# Shaping an antibody interface on BolA-like protein 2

The surface of BolA-like protein 2 covered by this antibody Fv was mostly helical and rich in charged side chains. It centred on a helix near the N-terminus and extended across a small hydrophobic patch to a second, largely acidic helical stretch.

Target sequence: MELSADYLREKLRQDLEAEHVEVEDTTLNRCATSFRVLVVSAKFEGKPLLQRHRLVNECLAEELPHIHAFEQKTLTPEQWTRQRRE

Starting antibody: VH: QVQLVQSGAEVKKPGSSVKVSCKASGGSFSNSLWIWVRQAPGQGLEWMGRIKLVLDTINYAQKFQGRVTITADKSTTTAYMELSSLRSEDTAVYYCARRGTEPFNMAIADWGQGTLVTVSS VL: DIQMTQSPSTLSASVGDRVTITCRASQSISDFLAWYQQKPGKAPKLLIYKTSSLQSGVPSRFSGSGSGTEFTLTISSLQPDDFATYYCQQTLSYPRTFGQGTKLEIK

Modelled complex:
Amino acid sequence: MELSADYLREKLRQDLEAEHVEVEDTTLNRCATSFRVLVVSAKFEGKPLLQRHRLVNECLAEELPHIHAFEQKTLTPEQWTRQRRE
Amino acid sequence: QVQLVQSGAEVKKPGSSVKVSCKASGGSFSNSLWIWVRQAPGQGLEWMGRIKLVLDTINYAQKFQGRVTITADKSTTTAYMELSSLRSEDTAVYYCARRGTEPFNMAIADWGQGTLVTVSS
Amino acid sequence: DIQMTQSPSTLSASVGDRVTITCRASQSISDFLAWYQQKPGKAPKLLIYKTSSLQSGVPSRFSGSGSGTEFTLTISSLQPDDFATYYCQQTLSYPRTFGQGTKLEIK
């Protein structure tokens, strides 16, 4: 079965020049397709949370209408380094 | 479908620059991934670079790094490719293109008609 | 850069034939592969993306398969309109390189 997680990961990585991307398929057995993503990119530096999420949404504009539930976490490289120590 | 209309053919001398325009109608201009591909006479396709304006991300093939500049103007829905320090081997048809809109489609679905640039002394 | 190598460079076939064109990548590209058709004086036309997904408006006689480093484009029953040059392209990483092309000629 082809999973779309790989394509989301590569699209996010390439289009946002991300240092790190994690994509989790969170689809439940009786629910429509759902994903959770973590994106680490220097493109997020100096941006408030809402603006960082807009960049992800713009990257995935063609895919989001086909995703039932989409959760995202957007970190700068510094934030990612700090979070890994916890 | 998106329609991409490119500027007309040009004849250039070695050492000069060329700027090819590509006007889009339809689709999201800023969210689109704009791609430039060239093809020398009788040769294959060569990927040059791309821009995604909304993300402020640009990537050039190493071969063209330093000579190519890809830009876009949201107010006119037009993308541009400028190639400097032209040589005879830069004679080619230059295509602008855009990525497909199908979910999970990372291939090039929409192509301009091409712009022939001839570099001759 | 990932090199894409097509074979054969030129293929002669007759209307009605089944033809197969092969594309090899210098390293694994998973299923990030596209196929294009180009006729003289025209821009390329997308046929297949993601190895086997048929682009809208492309006849079902075109099909693609493969994974990793080896991929094929198959035309099940060649039509007069299919005589053209075919290119593969990896879509995994930048620069998204093309194969050198396969010219399909009438026999």
């Amino acid at each position: 079965m082809e999973l779309s997680a790989d394509y989301l990961r590569e699209k996010l990585r390439q289009d946002l020049e991300a240092e790190h991307v994690e994509v989790e398929d969170t689809t439940l057995n009786r629910c429509a397709t759902s994903f959770r993503v973590l994106v680490v990119s220097a493109k997020f530096e100096g941006k408030p949370l809402l603006q960082r999420h807009r960049l992800v949404n713009e990257c995935l504009a063609e895919e989001l209408p086909h995703i039932h539930a989409f959760e995202q976490k957007t970190l700068t490289p510094e934030q990612w380094t700090r979070q890994r120590r916890e | 479908q998106v329609q991409l209309v490119q500027s007309g053919a040009e004849v250039k001398k070695p050492g000069s620059s060329v700027k090819v325009s590509c006007k889009a109608s339809g689709g999201s201009f800023s969210n689109s991934l704009w791609i430039w591909v060239r093809q020398a006479p009788g040769q294959g396709l060569e990927w040059m670079g791309r821009i995604k304006l909304v993300l402020d991300t640009i990537n050039y093939a190493q071969k063209f790094q330093g000579r190519v500049t890809i830009t876009a103007d949201k107010s006119t829905t037009t993308a541009y490719m400028e190639l400097s320090s032209l040589r005879s081997e830069d004679t080619a048809v230059y295509y602008c293109a855009r990525r497909g809109t199908e979910p999970f489609n990372m291939a090039i679905a929409d192509w301009g008609q091409g712009t022939l640039v001839t570099v001759s002394s | 850069d990932i090199q894409m190598t097509q074979s054969p460079s030129t293929l002669s076939a007759s209307v009605g034939d089944r033809v197969t064109i092969t594309c090899r990548a210098s390293q694994s590209i998973s299923d990030f592969l596209a196929w294009y058709q180009q006729k003289p004086g025209k821009a390329p036309k997308l046929l297949i993306y993601k190895t086997s997904s048929l682009q809208s408006g492309v006849p079902s006689r075109f099909s693609g398969s493969g994974s990793g480093t080896e991929f094929t484009l198959t035309i099940s029953s060649l039509q007069p309109d299919d005589f053209a040059t075919y290119y593969c392209q990896q879509t995994l990483s930048y620069p998204r390189t093309f194969g050198q092309g396969t010219k399909l000629e009438i026999k």

Antibody residues are marked HC (heavy chain) or LC (light chain), and unmarked residues belong to the target. Numbering is sequential along each chain, with no antibody scheme applied. All structures and effects came from comparing computed models, and none was measured. Each trial was made on, and compared with, the best design so far, called the reference.

## Trial 1: HC Asp56Tyr and HC Phe104Tyr

HC Asp56 hydrogen-bonded through its backbone to Lys43. HC Phe104, in CDR-H3, lay against Ser4, Tyr7, Leu8 and Glu63, with a backbone hydrogen bond to the last. Placing tyrosine at both sites was predicted to be severely damaging. No reliable binding pose emerged, so the cause remained open.

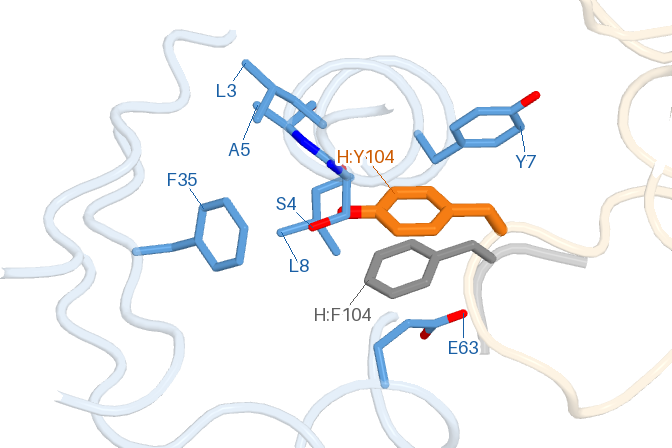
HC Phe104Tyr overlaid on the reference pose, with the old side chain gray, the new one orange, and target residues including Tyr7, Leu8 and Glu63 blue. These views use one predicted model apiece and draw its polar contacts as dashes; the text goes by what most predictions agree on, which may be fewer bonds.

## Trial 2: HC Pro103Ser and LC Asp31Tyr

HC Pro103 rested on His66, while LC Asp31 had no lasting target contact. The variant was expected to be a much weaker binder and could not be placed with confidence. Serine may have loosened CDR-H3, although the bulky tyrosine could also have been responsible.

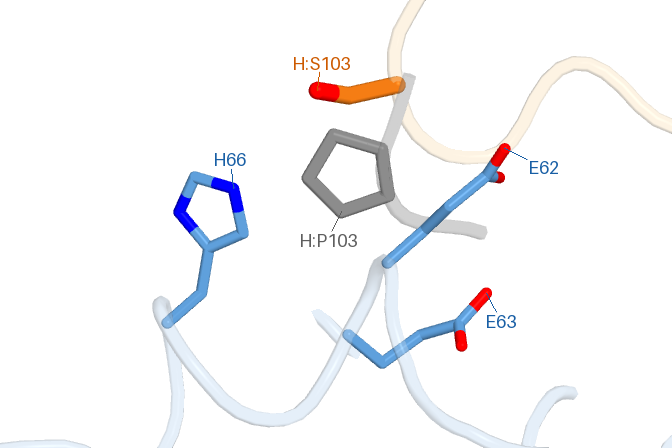
HC Pro103Ser beside Glu62, Glu63 and His66.

## Trial 3: LC Phe32Leu and LC Leu92Val

LC Phe32 covered Asp6, Tyr7 and Glu10. LC Leu92 also touched Glu10, and its backbone bonded to Gln14. Shrinking both was predicted to do heavy damage. The pose became uncertain, perhaps because smaller side chains covered the first helix less well.

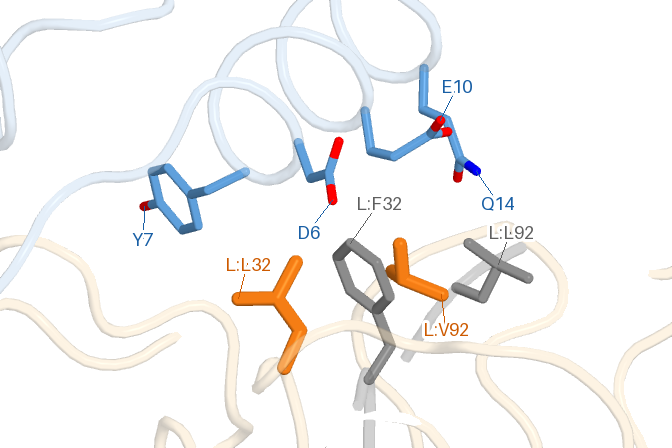
LC Phe32Leu and LC Leu92Val with Asp6, Tyr7, Glu10 and Gln14.

## Trial 4: HC Asn31Trp and HC Glu102His

HC Asn31, in CDR-H1, hydrogen-bonded to the Glu58 backbone, and HC Glu102 only grazed Glu63. The prediction was a far weaker binder. Without a dependable pose, the effect of added bulk could not be separated from that of lost charge.

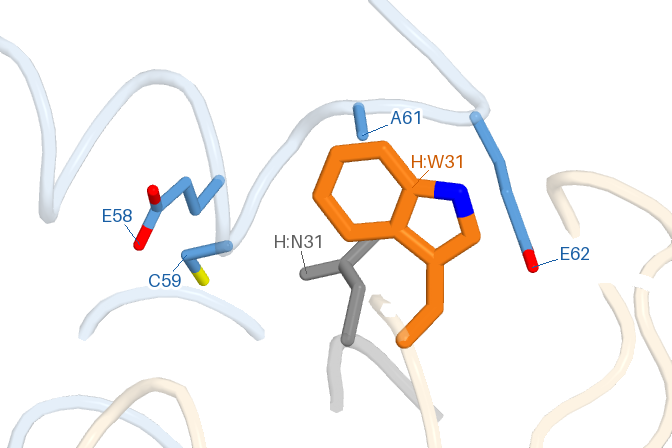
HC Asn31Trp near Glu58, Cys59, Ala61 and Glu62.

## Trial 5: HC Ile58Thr and HC Met106Leu

HC Ile58 brushed Glu17, whereas HC Met106 pressed against Tyr7 and Lys11. Together the mutations were predicted to be very damaging, and no clear pose remained. Branched leucine may have fitted less well than flexible methionine, but it was not tested alone.

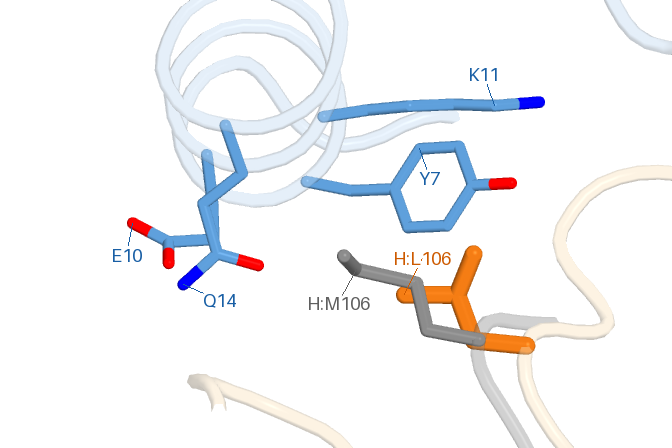
HC Met106Leu with Tyr7, Glu10, Lys11 and Gln14.

## Trial 6: HC Arg99Glu and LC Leu92Phe

HC Arg99 formed a salt bridge with Asp15 while lying against the like-charged Lys11. LC Leu92 contacted Glu10 and Gln14. This pair was expected to give a weaker binder. Its placement was unresolved, but glutamate would plausibly repel Asp15.

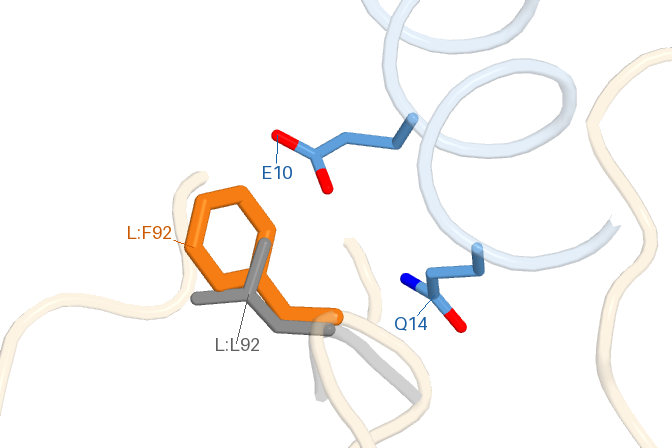
LC Leu92Phe overlaid on the reference pose near Glu10 and Gln14.

## Trial 7: HC Leu55Pro and HC Phe104Leu

HC Leu55, in CDR-H2, sat against Asp15 and the target's hydrophobic patch of Leu16, Leu55 and Cys59. HC Phe104 reached between the first helix and Glu63. Severe damage was predicted, and the model settled on no trustworthy pose. Proline may have bent CDR-H2 away from the patch, though either mutation could have contributed.

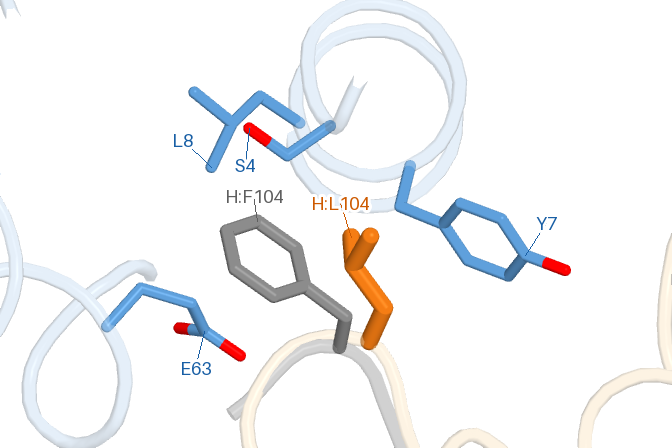
HC Phe104Leu overlaid on the reference pose with Ser4, Tyr7, Leu8 and Glu63.

## Trial 8: HC Arg99Asn and LC Phe32Thr

Small polar residues replaced the arginine paired with Asp15 and the ring lying over Asp6, Tyr7 and Glu10. A much weaker binder was expected. New contacts could not be assigned, but losing both a charge pair and a broad packing surface was a plausible cause.

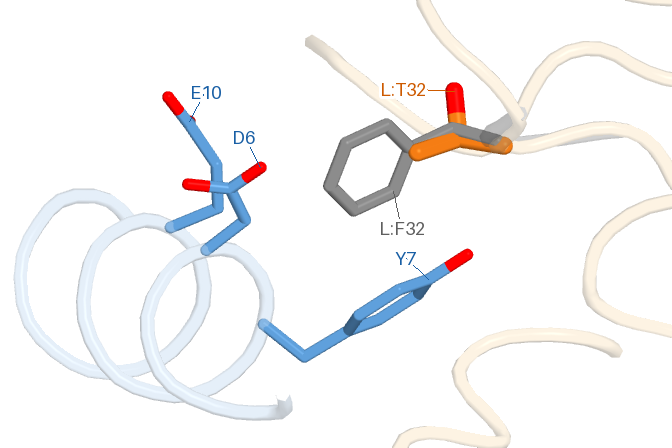
LC Phe32Thr overlaid on the reference pose beside Asp6, Tyr7 and Glu10.

## Trial 9: HC Phe104Gly and LC Arg96Asn

HC Phe104 touched Ser4, Tyr7, Leu8 and Glu63, and LC Arg96 hydrogen-bonded to Gln14. The pair was predicted to be highly advantageous, and both mutations entered the reference.

HC Gly104 made a backbone hydrogen bond to Tyr7, while LC Asn96 had no persistent contact. Elsewhere, HC Asn31 gained a hydrogen bond to Glu58, and the LC Thr91 backbone gained one to Gln14. Glycine may have let the loops settle in a way that tyrosine and leucine could not, although each came with a different partner mutation.

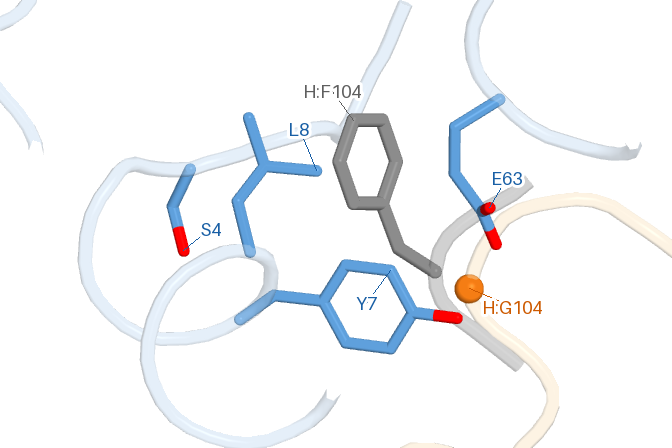
HC Phe104Gly with Ser4, Tyr7, Leu8 and Glu63.

## Trial 10: LC Thr91Asn and LC Tyr94Phe

Both CDR-L3 residues met Gln14, LC Thr91 through its backbone and LC Tyr94 by packing. Their replacement was predicted to be strongly damaging. Yet both contacts survived, and Asp15 gained a salt bridge with HC Arg50 and packing from HC Lys52. The contacts did not explain the loss.

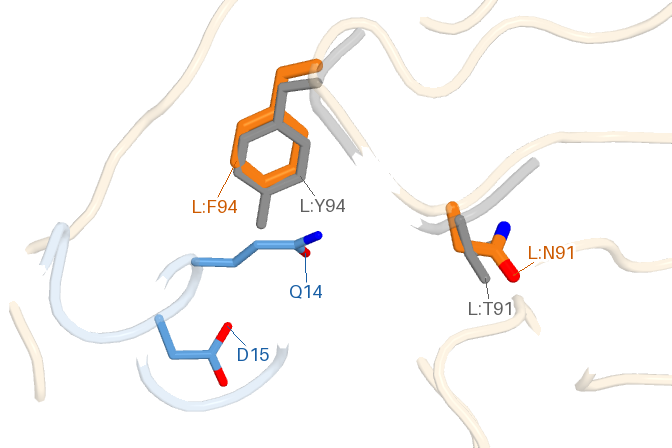
LC Thr91Asn and LC Tyr94Phe beside Gln14 and Asp15.

## Trial 11: LC Phe32Met and LC Tyr94Trp

In this reference, LC Phe32 lay on Tyr7 and Glu10, and LC Tyr94 on Gln14. The variant was expected to bind more weakly. Tryptophan still touched Gln14, but methionine kept only Glu10. As with leucine and threonine earlier, the result suggested a preference for a ring at LC 32, without isolating it.

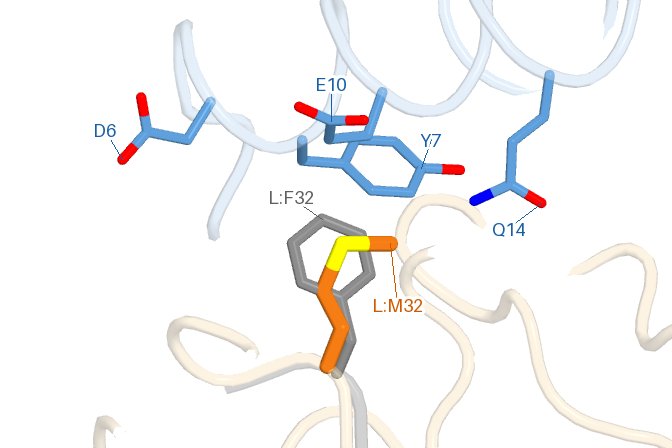
LC Phe32Met near Asp6, Tyr7, Glu10 and Gln14.

## Trial 12: HC Leu33Arg and HC Asp56Ser

HC Leu33 scarcely reached Asp15, and the HC Asp56 backbone bonded to Lys43. These mutations were predicted to be very damaging.

HC Arg33 formed salt bridges with Asp15 and Glu62 and bonded to the Cys59 backbone, but sat near Lys11. HC Ser56 kept the Lys43 bond, and HC Pro103 gained contact with Glu63. However, HC Asn31 lost its bond to Glu58, and HC Thr57 lost its hold on Asp15 and Leu16. Repulsion and disturbed neighbours may have outweighed the new charge pairs.

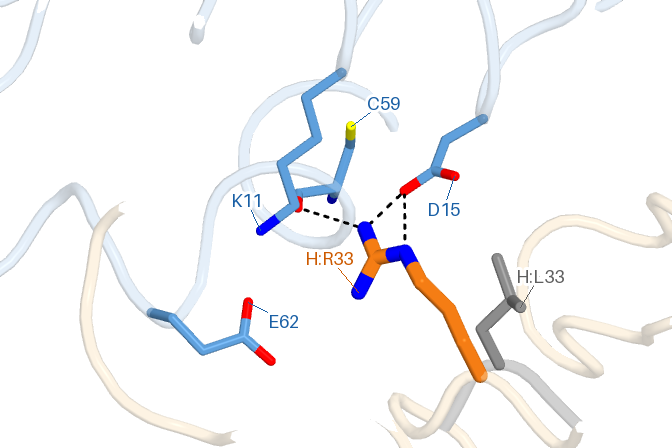
HC Leu33Arg among Lys11, Asp15, Cys59 and Glu62.

## Trial 13: HC Arg99Lys and LC Thr91Ile

HC Arg99 paired with Asp15, and the LC Thr91 backbone with Gln14. The expected result was a far weaker binder.

Isoleucine preserved the backbone bond, but lysine switched from Asp15 to Glu62 while staying near Lys11. HC Arg50 gained a salt bridge with Glu17, HC Lys52 came close to Lys11, and HC Asn31 lost its Glu58 bond. Positive charge alone may not have sufficed at HC 99, though LC 91 could also have mattered.

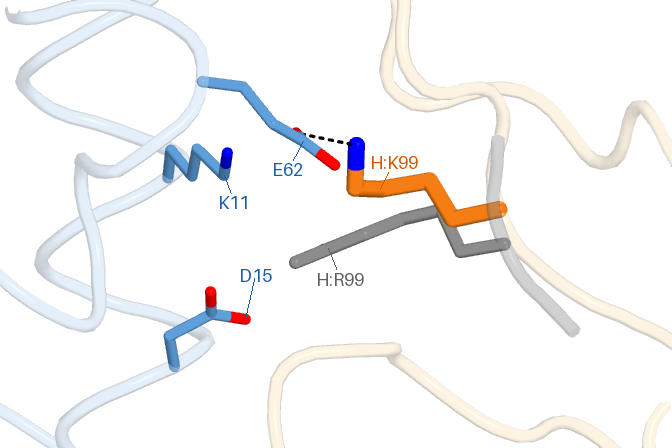
HC Arg99Lys with Lys11, Asp15 and Glu62.

## Trial 14: HC Pro103Val and LC Ser93Asn

HC Pro103 leaned on His66, while LC Ser93 only skimmed Arg13 and Gln14. The change was predicted to be advantageous, and both mutations were carried forward.

Valine nestled against Met1, Leu3 and Glu63, asparagine hydrogen-bonded to Arg13, and HC Asn31 gained a bond to the Glu58 backbone. Unlike the serine tried earlier, valine offered a hydrophobic surface to the target's N-terminus. That, the longer reach of asparagine, or both probably helped.

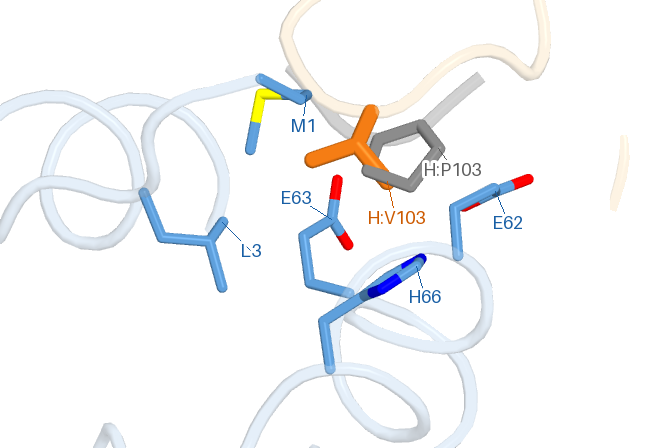
HC Pro103Val with Met1, Leu3, Glu63 and His66.

## Trial 15: HC Asn31Arg and LC Asn96Trp

HC Asn31 bonded to the Glu58 backbone, and LC Asn96 lacked a stable partner on the target. Expected to be a stronger binder, this variant became the reference.

Arginine formed a salt bridge with Glu58 and rested against Ala61. Tryptophan restored a hydrogen bond from LC 96 to Gln14, and HC Asp56 gained a salt bridge with Lys43. A flexible cation plausibly suited this acidic helix better than the tryptophan tried at HC 31, but the credit could not be divided between the mutations.

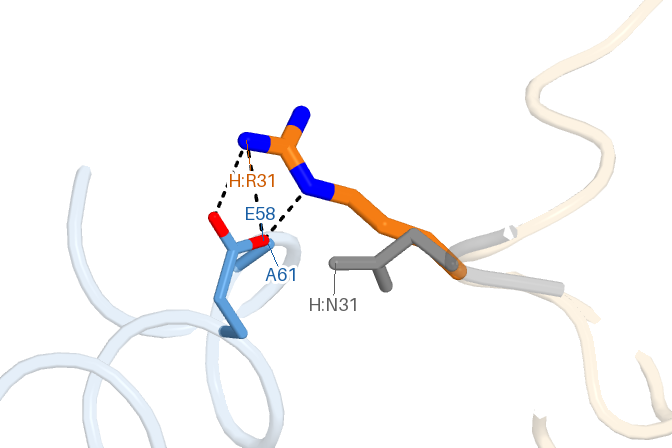
HC Asn31Arg beside Glu58 and Ala61.

## What the target wants from a binder

The best design came from trial 15 and was predicted to bind far more strongly than the start. Relative to that start, it carried HC Asn31Arg, HC Pro103Val, HC Phe104Gly, LC Ser93Asn and LC Arg96Trp, and its interface was modelled with confidence.

Final antibody: VH: QVQLVQSGAEVKKPGSSVKVSCKASGGSFSRSLWIWVRQAPGQGLEWMGRIKLVLDTINYAQKFQGRVTITADKSTTTAYMELSSLRSEDTAVYYCARRGTEVGNMAIADWGQGTLVTVSS VL: DIQMTQSPSTLSASVGDRVTITCRASQSISDFLAWYQQKPGKAPKLLIYKTSSLQSGVPSRFSGSGSGTEFTLTISSLQPDDFATYYCQQTLNYPWTFGQGTKLEIK

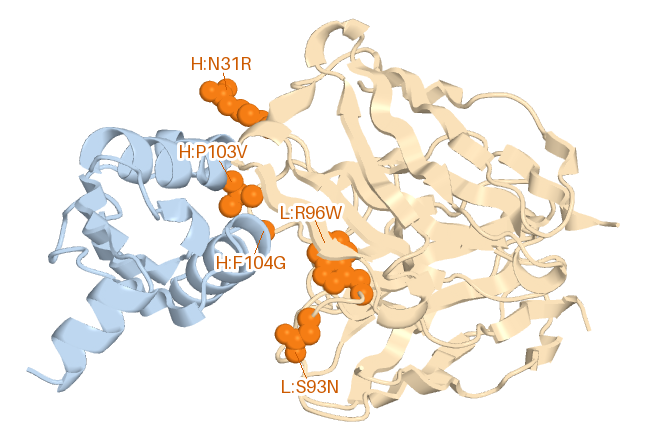
The final complex, with the target pale blue, the antibody pale orange and the side chains that differ from the start as orange spheres.

The predictions favored a polar core around Gln14 and Asp15. HC Arg99 and HC Lys52 supplied positive charge to Asp15, while HC Arg50 and HC Thr57 bonded to the target backbone. Gln14 was held by LC Tyr94, LC Trp96 and the CDR-L3 backbone. Nonpolar side chains flanked this core: HC Leu55 on the hydrophobic patch, HC Met106 on Tyr7 and Lys11, and aromatic LC Phe32 on Glu10.

Around it, the favored combination had glycine at HC 104, a small hydrophobic residue at HC 103, a cation at HC 31 for Glu58, an acid at HC 56 for Lys43, and a hydrogen-bonding amide at LC 93 for Arg13.

The predictions discouraged replacing HC Arg99, LC Phe32, LC Thr91, LC Leu92 or LC Tyr94, even with similar residues, and placing arginine at HC 33 or proline at HC 55. Because every trial paired two mutations, these preferences at single positions remained inferences.